# Side-chain changes in a nanobody designed against Rhodococcus sigma-70 region 4

The target is region 4 of sigma-70 from Rhodococcus: MSFNDHDDAADLGRARVVVDEAGAAGLARRPWQHPGQPASDGDLVRFTAWTARDARTTDPAVVGAGLRLLASARAELDQSEAGLLFAARGAGMTWTQIADALGLSSAQAAQQRLNRVLTRVTGPDTES

The starting nanobody, numbered sequentially along its chain, is: EVQLVESGGGLVQAGGSLRLSCVASGITIKNKAMAWYRQPPGNERDWVATIYGSFTAYADSVKGRFTVSRDNAKNTLYLQMNSLEPEDTATYYCWDAKRDIWGQGTLVTVSS

All structures and outcomes described here are computed predictions, not measurements.

1. The predicted effect of Y52→D in CDR2 and A97→Q in CDR3, judged against the starting design, is a reduction in binding. Binder Y52 hydrogen-bonds to target Q79 and lies against F86, L118 and V121, while binder A97 also meets target L118. The variant cannot be placed reliably. Polar side chains probably suit this hydrophobic surface poorly, though neither change is tested alone. The starting design remains the current lead.

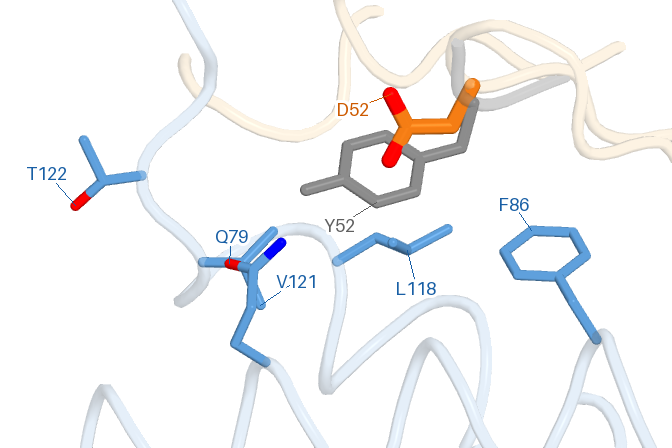
Y52→D laid onto the earlier pose, with the old side chain gray, the new one orange and target Q79, F86, L118, V121 and T122 blue. These views use one predicted model apiece and draw its polar contacts as dashes; the description keeps to bonds found in a majority of the models.

2. Introduced into the current lead, the CDR2 change A57→Y is predicted to impair binding severely. The methyl group of binder A57 rests against target F86, whereas the tyrosine variant has no dependable binding geometry. A large aromatic ring is probably more than this site can hold.

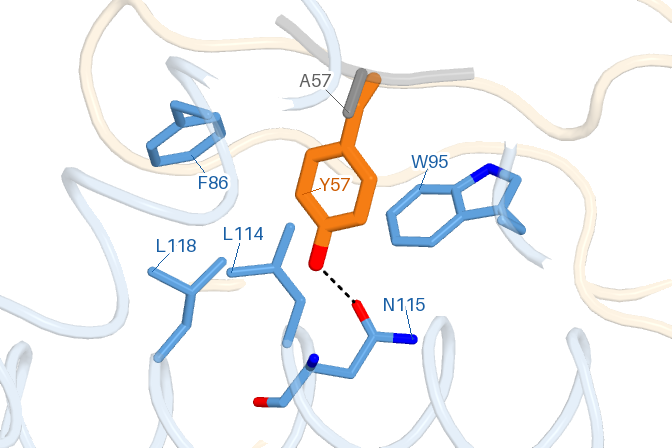
A57→Y with target F86, W95, L114, N115 and L118.

3. Bearing F55→V and A57→V in CDR2, the binder is expected to bind much less strongly. Both original residues contact target F86, and the placement of the valines is uncertain. Hydrophobic character is retained, which suggests a problem of shape or reach, but the loss cannot be assigned to either change.

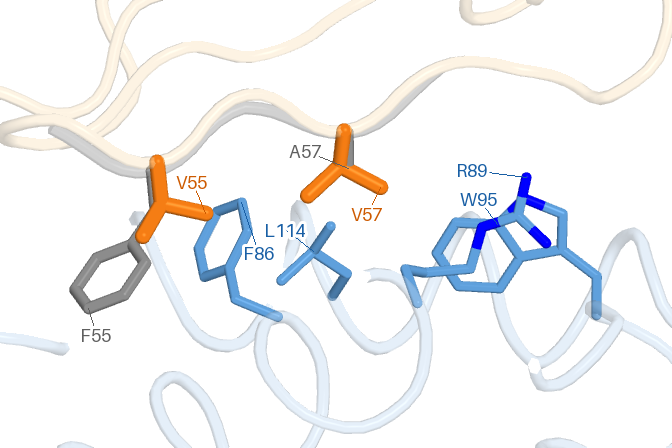
F55→V and A57→V laid onto the earlier pose, with target F86, R89, W95 and L114.

4. The T50→K variant is predicted to lose much of its affinity. Binder T50, in CDR2, hydrogen-bonds to N115 on a target helix. No convincing complex emerges with lysine, whose long, charged side chain probably cannot reproduce that close polar fit.

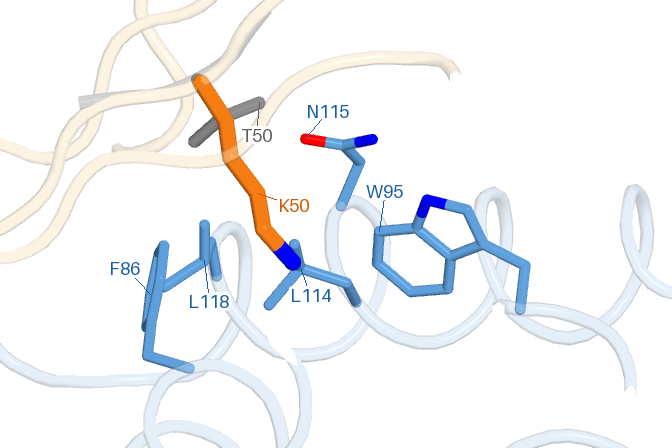
T50→K laid onto the earlier pose, with target F86, W95, L114, N115 and L118.

5. The computed effect of N31→Y in CDR1 and T50→I in CDR2 is a large reduction in binding. In the current lead, these positions hydrogen-bond to target E127 and N115, respectively. The new contacts are unresolved. Isoleucine keeps the branching of threonine but lacks its hydroxyl, a plausible cost, although the tyrosine may also contribute.

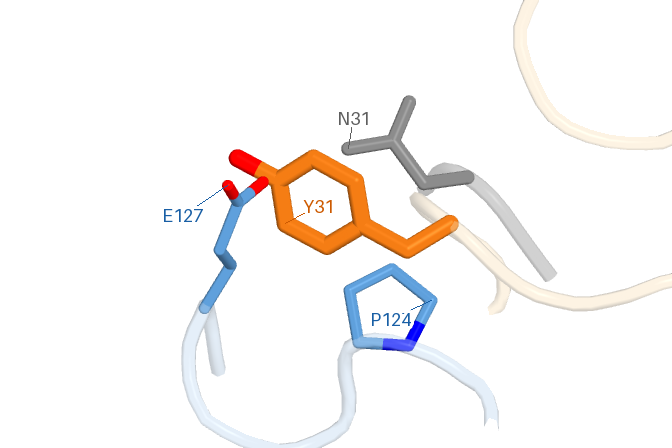
N31→Y laid onto the earlier pose, with target P124 and E127.

6. Swapped into the current lead, the CDR1 change K30→R leaves predicted binding about the same. Binder K30 only grazes target E127, and arginine keeps the positive charge without finding a consistent partner. The hydrogen bond from binder Y52 to target Q79 also disappears, suggesting that it is dispensable. The change is not retained.

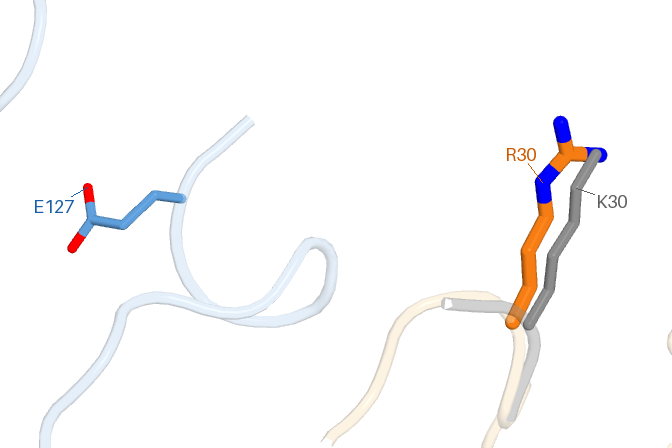
K30→R with target E127.

7. With T56→L in CDR2 and R99→K in CDR3, the binder is expected to bind with essentially unchanged strength. Either residue at position 56 merely brushes target F86, and neither at position 99 engages the target consistently. New contacts elsewhere, from binder A57 to target W95 and binder A97 to target T119, bring no evident benefit. The current lead stays.

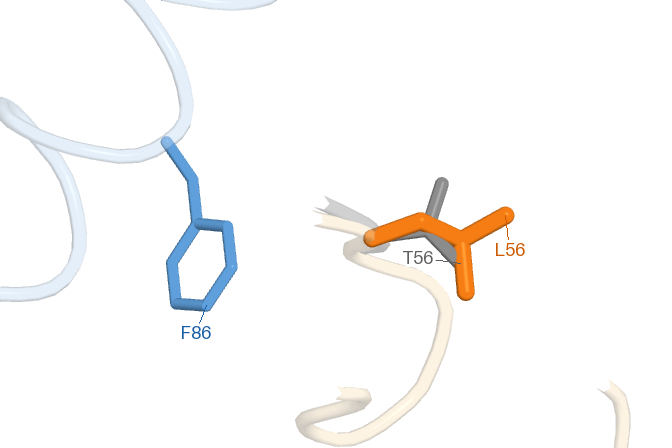
T56→L with target F86.

8. The T50→L variant suffers a large loss of predicted affinity. Its position on the target is uncertain, but a leucine side chain cannot form the hydrogen bond that binder T50 makes to target N115. Together with variants 4 and 5, this suggests that the site needs threonine's small size, its hydroxyl or both.

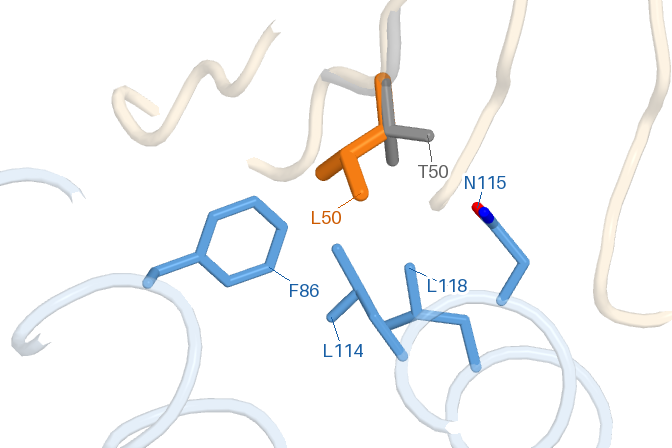
T50→L laid onto the earlier pose, with target F86, L114, N115 and L118.

9. The modelled effect of K32→N in CDR1 is a reduction in binding. Binder K32 forms a salt bridge with D125 in a target loop. The shorter, neutral asparagine cannot supply that charge pairing, which may explain the decline, although no reliable structure shows what it does instead.

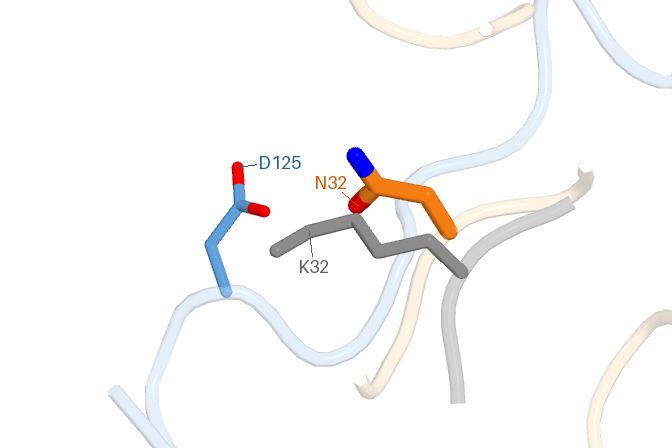
K32→N laid onto the earlier pose, with target D125.

10. Made together, Y58→F in CDR2 and K98→S in CDR3 greatly impair predicted binding. Binder Y58 makes backbone hydrogen bonds with target R89 and W95, while binder K98 lightly touches target L118 and T119. The variant's binding geometry is unresolved. The old contacts do not explain so large a loss, since phenylalanine could in principle keep backbone bonds.

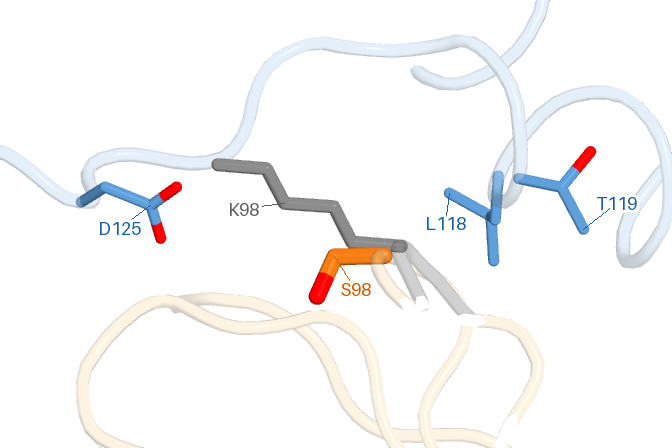
K98→S laid onto the earlier pose, with target L118, T119 and D125.

11. Bearing F55→L in CDR2, the binder is predicted to bind more strongly. Leucine sits against target F86 as phenylalanine does, so no new partner accounts for the gain. A smaller aliphatic side chain may fit the target ring more comfortably. This variant becomes the current lead.

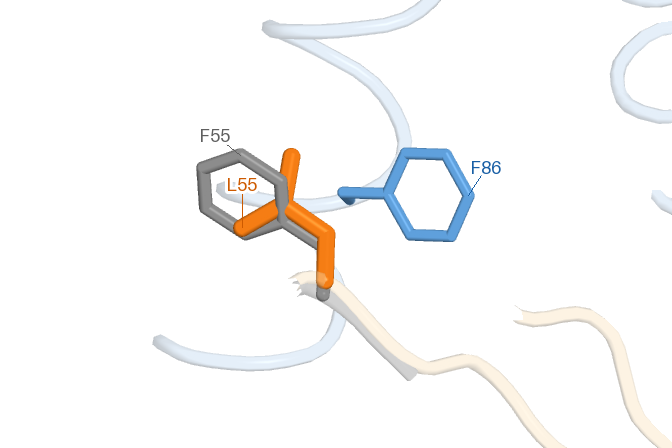
F55→L with target F86.

12. The L55→Y variant is expected to lose affinity. Tyrosine preserves the contact with target F86 but returns an aromatic ring to binder position 55. Leucine now outperforms both tyrosine and phenylalanine, suggesting that a rigid, flat side chain fits less well here. L55 stays.

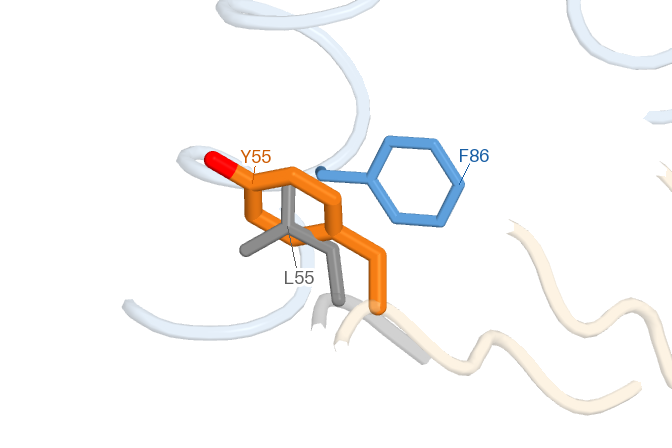
L55→Y with target F86.

13. The predicted effect of L55→R and R99→K, judged against the current lead, is roughly neutral. Binder R55 lies against target F86 as leucine does, and binder position 99 still has no lasting partner. The flexible hydrocarbon portion of arginine may stand in for leucine. Neither change is carried forward.

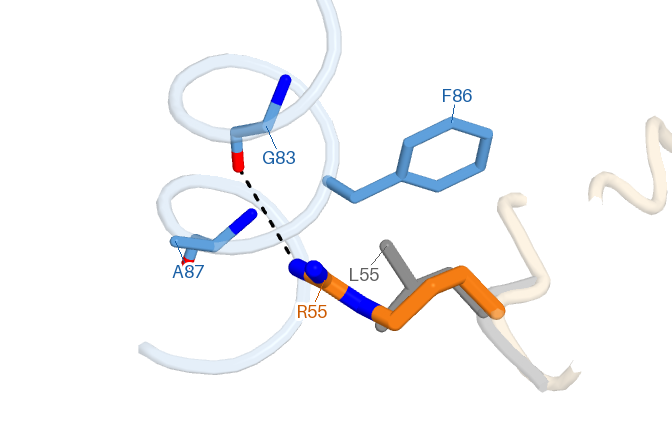
L55→R with target G83, F86 and A87.

14. Placed in the current lead, the CDR2 changes T56→N and A57→L sharply weaken computed binding. Binder T56 only skims target F86, whereas binder A57 sits directly against it, and the new side chains cannot be located with confidence. Crowding at position 57 would agree with variant 2, but an effect of N56 cannot be excluded.

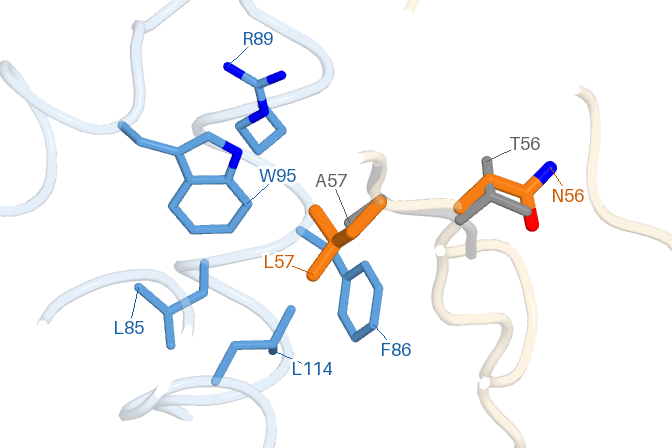
T56→N and A57→L laid onto the earlier pose, with target L85, F86, R89, W95 and L114.

15. Carrying Y52→W in CDR2, the binder is predicted to bind more strongly. Tryptophan gives up the hydrogen bond to target Q79 but keeps the contacts with F86, L118 and V121. It also reaches target A82, T122, G123 and P124 and hydrogen-bonds to the T122 backbone, while binder A97 gains contact with target T119. The larger indole probably helps by spanning the helical surface and adjoining loop while offering a hydrogen-bond donor. W52 joins L55 in the current lead.

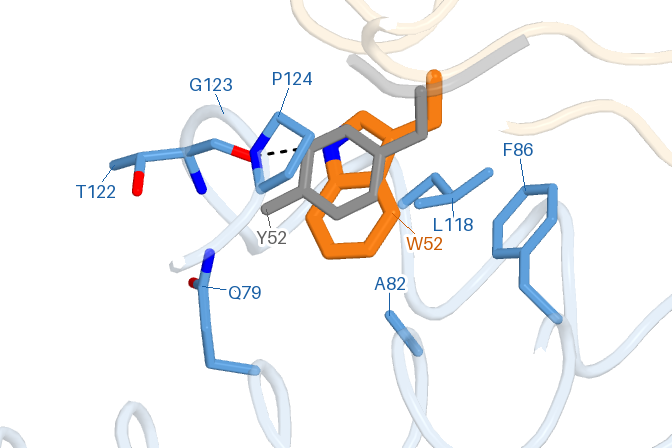
Y52→W with target Q79, A82, F86, L118, T122, G123 and P124.

16. The variant combining A57→V and A59→D in CDR2 gains predicted affinity. Binder V57 keeps alanine's contact with target F86 and extends to target R89 and W95. Binder D59 turns a marginal contact with target Q111 into a hydrogen bond. Fuller packing, the new bond or both may be responsible. A57→V also appears in variant 3, so its fate evidently depends on the accompanying residues. Both changes are kept.

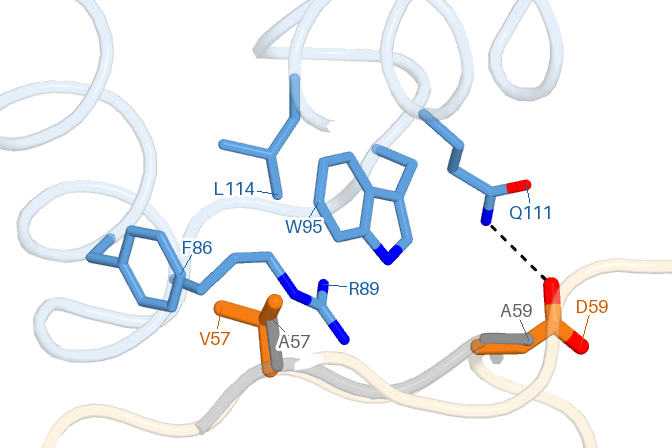
A57→V and A59→D with target F86, R89, W95, Q111 and L114.

The best design overall carries Y52→W, F55→L, A57→V and A59→D. It is predicted to bind far better than the starting nanobody, with moderate confidence in the modelled interface. Its sequence is: EVQLVESGGGLVQAGGSLRLSCVASGITIKNKAMAWYRQPPGNERDWVATIWGSLTVYDDSVKGRFTVSRDNAKNTLYLQMNSLEPEDTATYYCWDAKRDIWGQGTLVTVSS

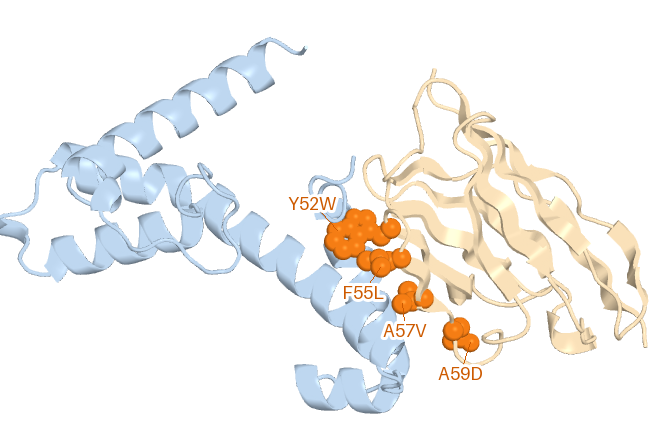
The final complex, with the target pale blue, the binder pale orange and the side chains changed from the start as orange spheres.

The predictions favor a binder whose CDR2 covers the hydrophobic surface around target F86 and L118. The preferred binder residues are a large aromatic at 52, best tryptophan among those tried, a non-aromatic chain such as leucine at 55, and a compact hydrophobic residue at 57. Around these, binder A33 and A97 meet target L118, binder W47 meets target W95 and Q111, and the binder's own W95 meets target N115 and T119.

The favored polar contacts join binder T50 to target N115, binder D59 to target Q111, and binder D60 to target R89, alongside the backbone hydrogen bonds of binder Y58. Binder K32 is preferred to asparagine in the starting design, although its salt bridge is not among the final contacts.

The predictions argue against lysine or bulkier hydrophobic residues at binder position 50 and against aromatic rings at 55 or 57. Aspartate at 52, leucine at 57 and the replacement of Y58 and K98 also warrant caution, though that evidence comes only from paired changes.